The target is a DUF1330 domain-containing protein.

Target sequence: MSKGYWVVAYRSISDPAKSAAYVKLAVPVVEKAKGRFLTLGGQVVAHEAGVAERTVVIEFDSFELAVATHDSEDYQKALTVLGDGADRDFRIVEGAD

Starting minibinder: DEEEEEKERVKEEFLALFKEYAKQGLTEEEKEFMRVEFEIGFRVLPAKGLRSLLIGQQKQFREFQERRAAQ

Co-folded model of the target and the binder:
């Protein structure tokens, strides 16, 4: 099975409190699904239309698992807590392996 | 071991950075976000990734200051 990746490129964080609450709920969901943080809040260099803001990359054992984790009840609850607290480009992509 | 020692050194640097920038007027919400992010990073990242996170947080602290100065 090919890996699956969450690629979450932030454009802005307008509500740090909602974002913190979201992270507290979302990270356990990712860990339970055995997701692996390849990046988290580290340095970003941007070119073209890119935005040099927080960019999170998470690897999952399969593309199907990455999609299912996003669609899970517990992750959807975390999204409700986030609300409009951040503006993000959220992509789930299949690995080439 | 060397990995754990490096992570503890990064944590000490975070605490020093956090104290310094907190004096410069971060809101409680901004502080909470930065603290939560570091605590999670400490748990899930290797030492090299945690050091990258610390550098990213220095930029984030400056951005919070710049946003307020522009108000």
């Amino acid at each position: 099975m090919s890996k699956g990746y969450w690629v979450v490129a932030y454009r802005s964080i307008s509500d740090p409190a909602k974002s913190a609450a979201y992270v507290k709920l979302a990270v356990p969901v990712v860990e339970k699904a055995k997701g692996r943080f390849l990046t988290l809040g580290g340095q970003v260099v941007a070119h073209e239309a890119g935005v040099a803001e927080r960019t999170v990359v998470i690897e999952f054992d399969s593309f199907e698992l990455a999609v299912a984790t996003h669609d899970s009840e517990d992750y959807q609850k975390a999204l409700t807590v986030l609300g409009d607290g951040a503006d993000r480009d959220f992509r789930i992509v299949e690995g080439a392996d | 071991d060397e990995e754990e020692e490096e992570k503890e050194r990064v944590k000490e640097e975070f605490l020093a950075l956090f104290k310094e920038y907190a004096k410069q007027g971060l809101t409680e919400e901004e502080k909470e976000f930065m603290r939560v992010e570091f605590e999670i990073g400490f748990r899930v990242l290797p030492a090299k990734g945690l050091r990258s996170l610390l550098i990213g947080q220095q930029k984030q602290f400056r951005e919070f200051q710049e946003r307020r100065a522009a108000q």

All structures and binding outcomes here are computed predictions, with no experimental measurements behind them.

## Design 1: L53D

The L53D variant is predicted to lose affinity for the target. In the binder's third helix, L53 rests against target G41. Aspartate keeps that contact and adds hydrogen bonds to the backbone of target G41 and G42, but binder F33 loses its packing with target A20 and R54. The new bonds may not repay that loss and the cost of stripping water from a charged group. The starting design remains the running best.

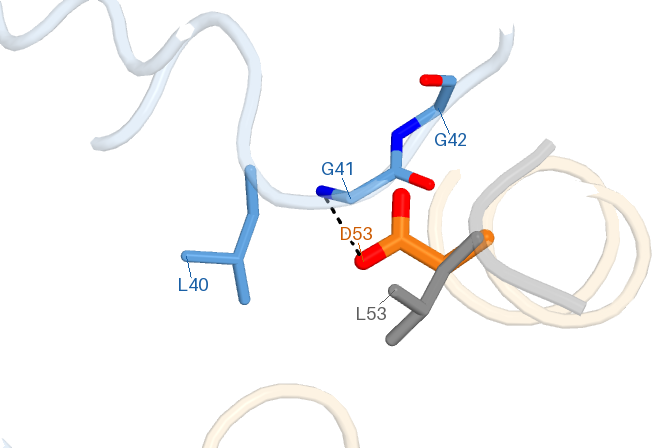
L53D beside target L40, G41 and G42, with the old side chain gray, the new one orange and target residues blue. Dashes in these pictures mark polar contacts in a single prediction; the description keeps to bonds found in a majority of the models.

## Design 2: E37D

Under E37D, predicted affinity holds about steady. Binder E37, in the second helix, both packs against target R54 and forms a salt bridge with it. The shorter aspartate keeps only the salt bridge, suggesting that the charge pairing matters more than the extra carbon. The edit is not kept.

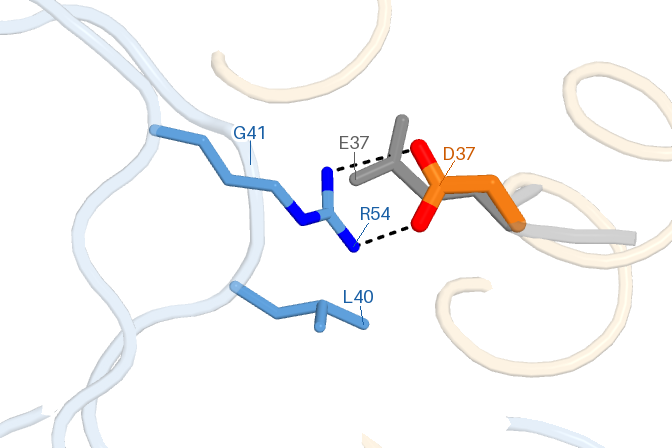
E37D with target L40, G41 and R54.

## Design 3: V36F

The binder bearing V36F is predicted to underperform the running best. Its V36, in the second helix, sits against target A20, V23 and K24. Phenylalanine touches only the last two, while binder F33 loses target P16 and binder I40 loses target V23. The ring probably crowds this stretch of target helix, so valine stays.

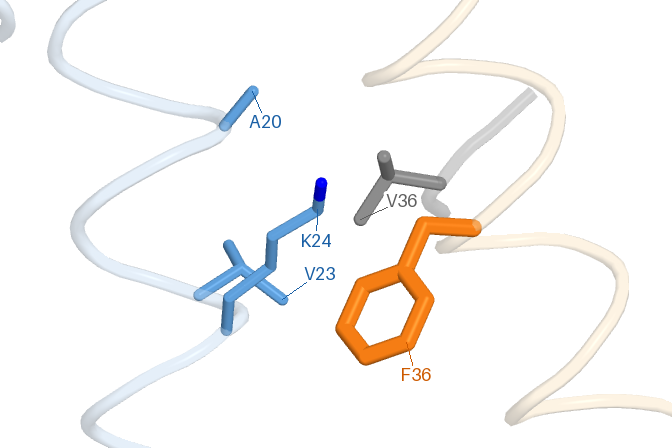
V36F with target A20, V23 and K24.

## Design 4: I40V

I40V leaves the binder's modelled hold on the target tighter. This second-helix isoleucine touches target V23 and V27, whereas valine, one carbon smaller, touches target V27 and L40. Elsewhere, binder E30 meets target P16, and binder R67 hydrogen bonds to the backbone of target I13. The smaller side chain may let the binder settle more snugly. This design becomes the running best.

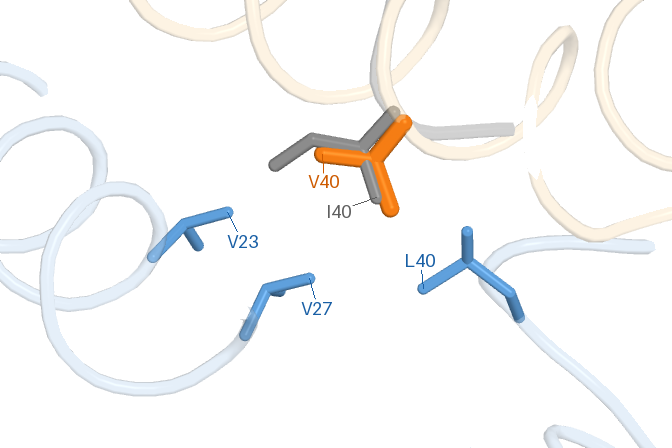
I40V with target V23, V27 and L40.

## Design 5: G41L

G41L is expected to make the binder far less potent at binding the target. Binder G41, in the second helix, only grazes target L40. With leucine there, no reliable bound arrangement emerges, so there are no new contacts to read. One possibility is that the helix passes too close to the target to fit a large side chain. Glycine stays.

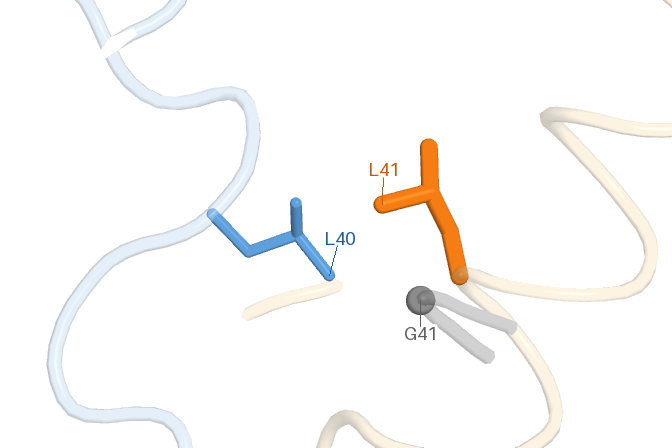
G41L with target L40.

## Design 6: L45Y

The L45Y variant is predicted to lose a great deal of affinity. From the loop after the binder's second helix, L45 leans on target L40. Tyrosine keeps that contact, reaches target T39 and hydrogen bonds to the backbone of target L40. These added contacts do not explain the drop, though a bulky ring with a polar tip may be awkward to accommodate. The edit is discarded.

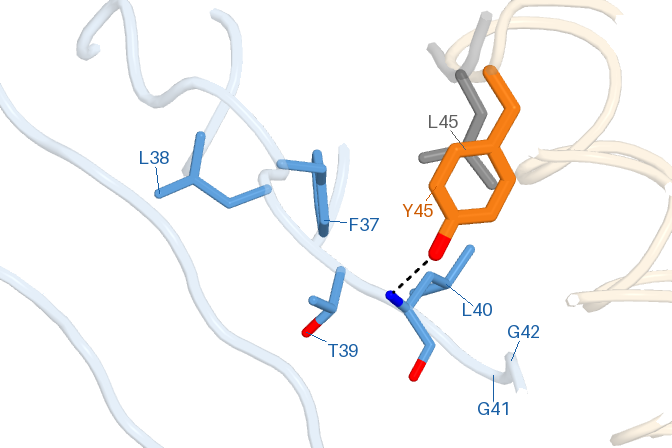
L45Y with the target stretch from F37 to G42.

## Design 7: V44I

Under V44I, computed affinity stays about level. Both side chains reach from the binder's second helix to target F37, although binder V40 loses touch with target L40 after the edit. The site appears to tolerate an extra carbon without benefiting from it, and the running best keeps valine.

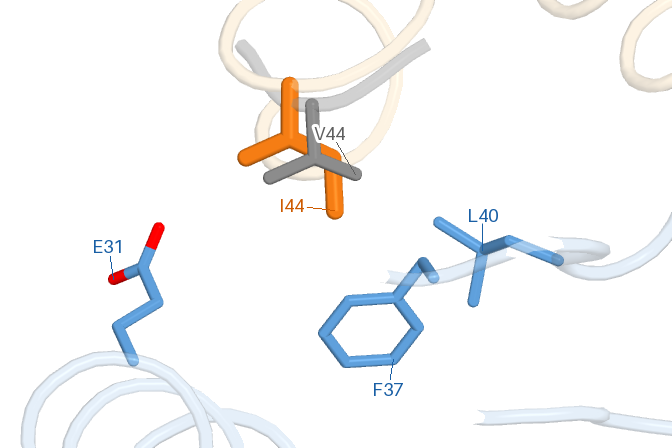
V44I with target E31, F37 and L40.

## Design 8: Q60L

The binder bearing Q60L outperforms the running best in the predictions. Its Q60, in the third helix, only brushes target I13, and leucine makes no consistent target contact, so the contacts do not explain the gain. Leucine favors helices and might help stabilize the binder's own fold. The running best now carries I40V+Q60L.

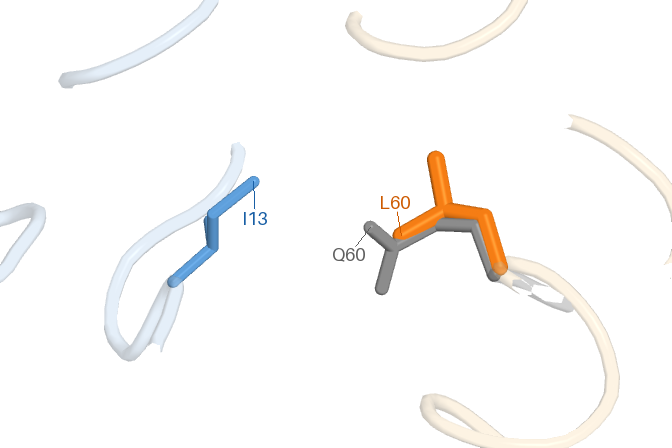
Q60L with target I13.

## Design 9: F33L

F33L leaves the predicted hold on the target looser. Binder F33, in the second helix, spreads across target I13, P16, S19, A20 and R54. Leucine retains all but R54. Binder V40 also loses target L40, and binder S52 loses its hydrogen bond to target Q43. A broad, flat ring seems to fill this site better than a smaller branched chain, and phenylalanine stays.

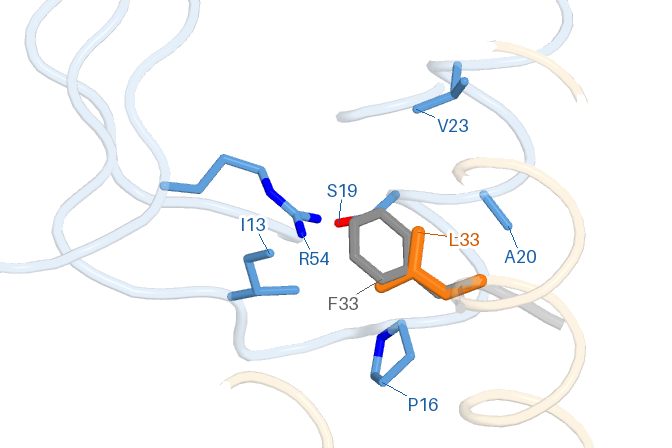
F33L with target I13, P16, S19, A20, V23 and R54.

## Design 10: S52N

S52N is expected to render the binder less potent at binding. In the binder's third helix, S52 hydrogen bonds to the backbone of target Q43. Asparagine loses that bond and merely skims target G41 and G42, while binder K59 loses its bond to the backbone of target A52. The amide can form hydrogen bonds too, but probably has the wrong reach for this loop. The edit is dropped.

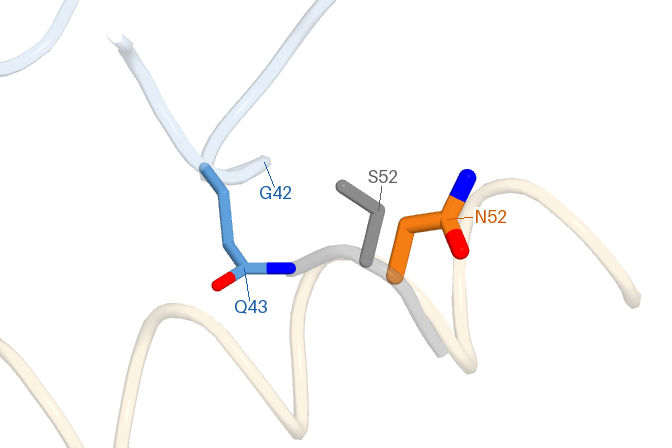
S52N with target G42 and Q43.

## Design 11: V36N

The V36N variant suffers a large loss of predicted affinity. In the running best, binder V36 nestles against target V23 and K24, and asparagine keeps only K24. Placing a polar amide beside a hydrophobic valine is a likely penalty. Together with V36F, this suggests the position needs something both compact and nonpolar. Valine stays.

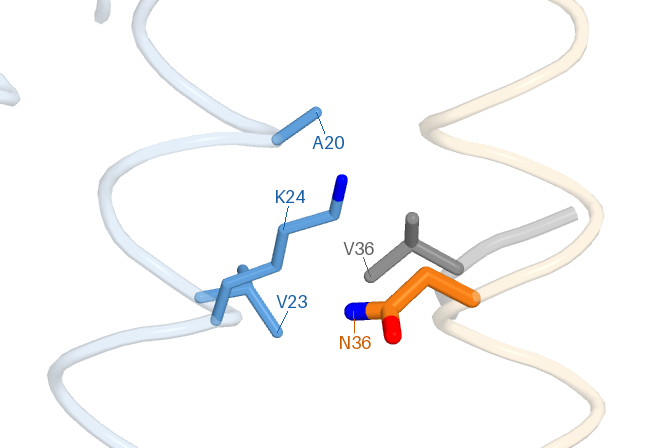
V36N with target A20, V23 and K24.

## Design 12: L45I

Under L45I, modelled affinity falls sharply. Like leucine, isoleucine in this binder loop touches target L40, but binder V40 no longer does. The same contact disappears harmlessly with V44I, so it hardly explains the drop. Since tyrosine also fares badly here, leucine's particular shape may matter, and it is retained.

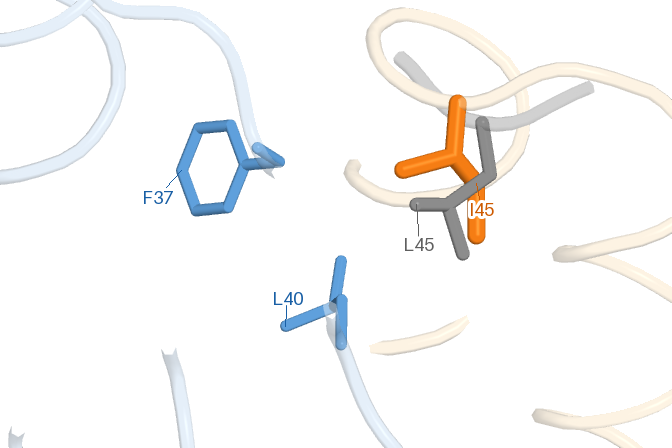
L45I with target F37 and L40.

## Design 13: R43M

The binder bearing R43M is predicted to fall far short of the running best. Its R43, in the second helix, forms a salt bridge with target E31. Uncharged methionine cannot replace that pairing and makes only glancing contact with target V27. Binder S52 also loses its bond to target Q43. The positive charge probably helps anchor this end of the helix, so arginine stays.

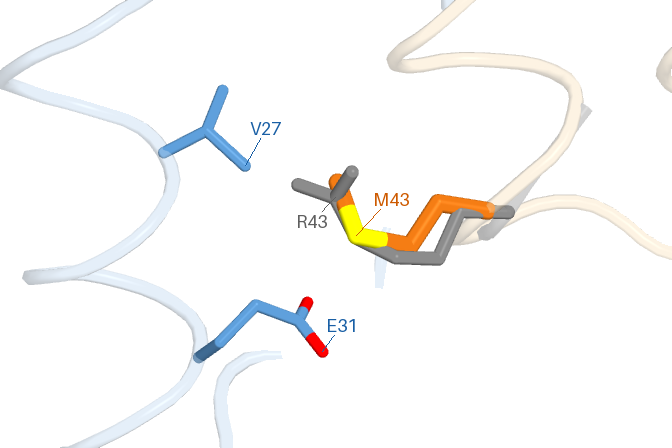
R43M with target V27 and E31.

## Design 14: E32W

E32W loosens the binder's computed hold on the target. Binder E32, in the second helix, makes a salt bridge with target K24. Tryptophan trades it for packing against target A17, A20, A21 and K24. The wider footprint apparently does not make up for the lost charge pair, and the edit is set aside.

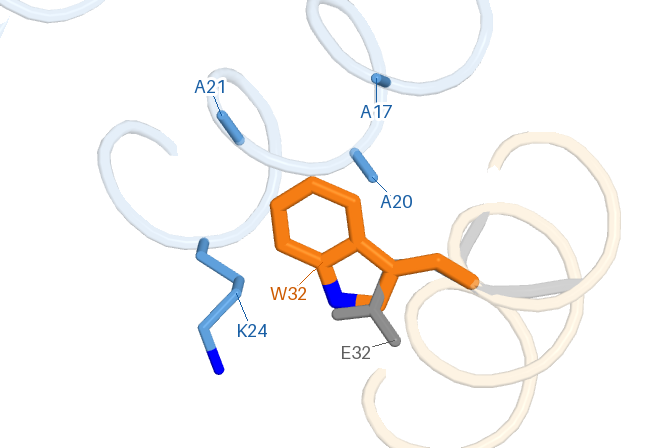
E32W with target A17, A20, A21 and K24.

## Design 15: S52T

S52T is expected to make binding much weaker. Threonine keeps a hydroxyl at this third-helix position, yet it loses serine's hydrogen bond to target Q43 and only grazes target G41 and G42. Binder I55 also comes away from target Q43. As with asparagine, a larger side chain may prevent a close approach to the target loop. Serine stays.

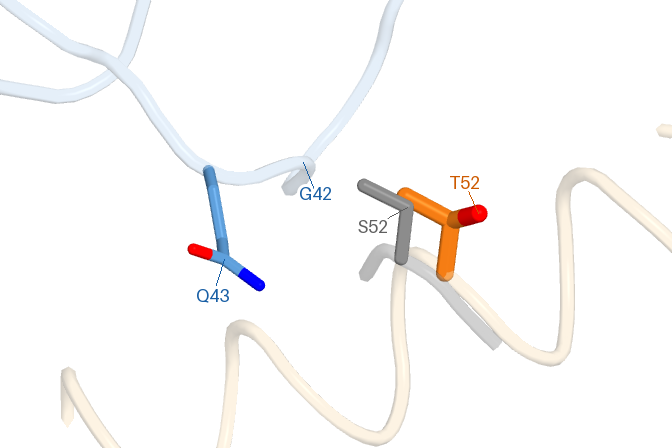
S52T with target G42 and Q43.

## Design 16: F33R

The F33R variant is predicted to bind far more weakly than the running best. Arginine gains a salt bridge with target E53, but gives up all of the ring's packing and brings a positive charge close to target R54. Binder S52 and K59 also lose their hydrogen bonds to the target backbone. Leucine keeps most of the packing and costs less, which suggests that filling this site is what counts. The edit is not kept.

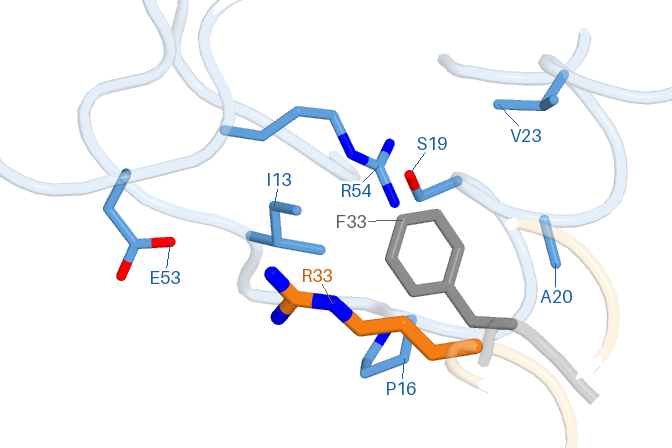
F33R with target I13, P16, S19, A20, V23, E53 and R54.

## The final design

The overall best is I40V+Q60L, which is predicted to bind better than the starting design and has a confidently modelled interface.

Final sequence: DEEEEEKERVKEEFLALFKEYAKQGLTEEEKEFMRVEFEVGFRVLPAKGLRSLLIGQQKLFREFQERRAAQ

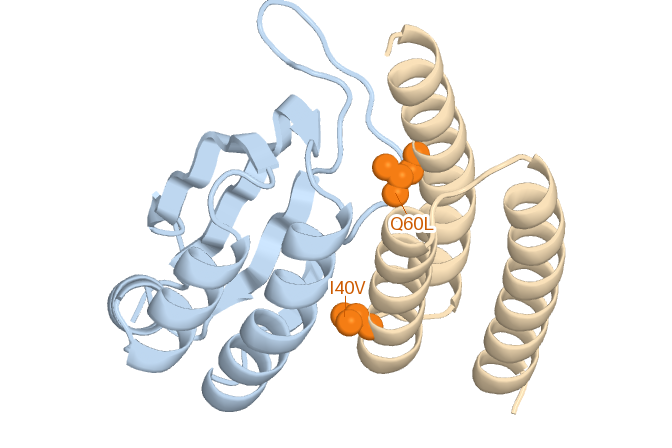
The whole final complex, with the target pale blue, the binder pale orange and the I40V+Q60L side chains as orange spheres.

## What this target wants

The predictions favor a closely fitted hydrophobic face on the binder's second helix: an aromatic F33 against the target patch around I13, P16 and A20, a compact V36 against target V23 and K24, and V40 against target V27 and L40. Binder position 44 accepts valine or isoleucine against target F37, while loop position 45 prefers leucine against target L40. Leucine is also favored at binder position 60, though it has no steady target contact.

Around that face, the predictions favor complementary charges, pairing binder E32 with target K24, binder R43 with target E31, and either acidic residue at binder position 37 with target R54. On the third helix, a small serine at position 52 suits the backbone of target Q43.

The changes to avoid in the binder, by these predictions, are added bulk at 36, 41 or 52, polar or charged replacements at 33, 36 or 53, a different shape at 33 or 45, and hydrophobic replacements for the salt bridges at 32 and 43.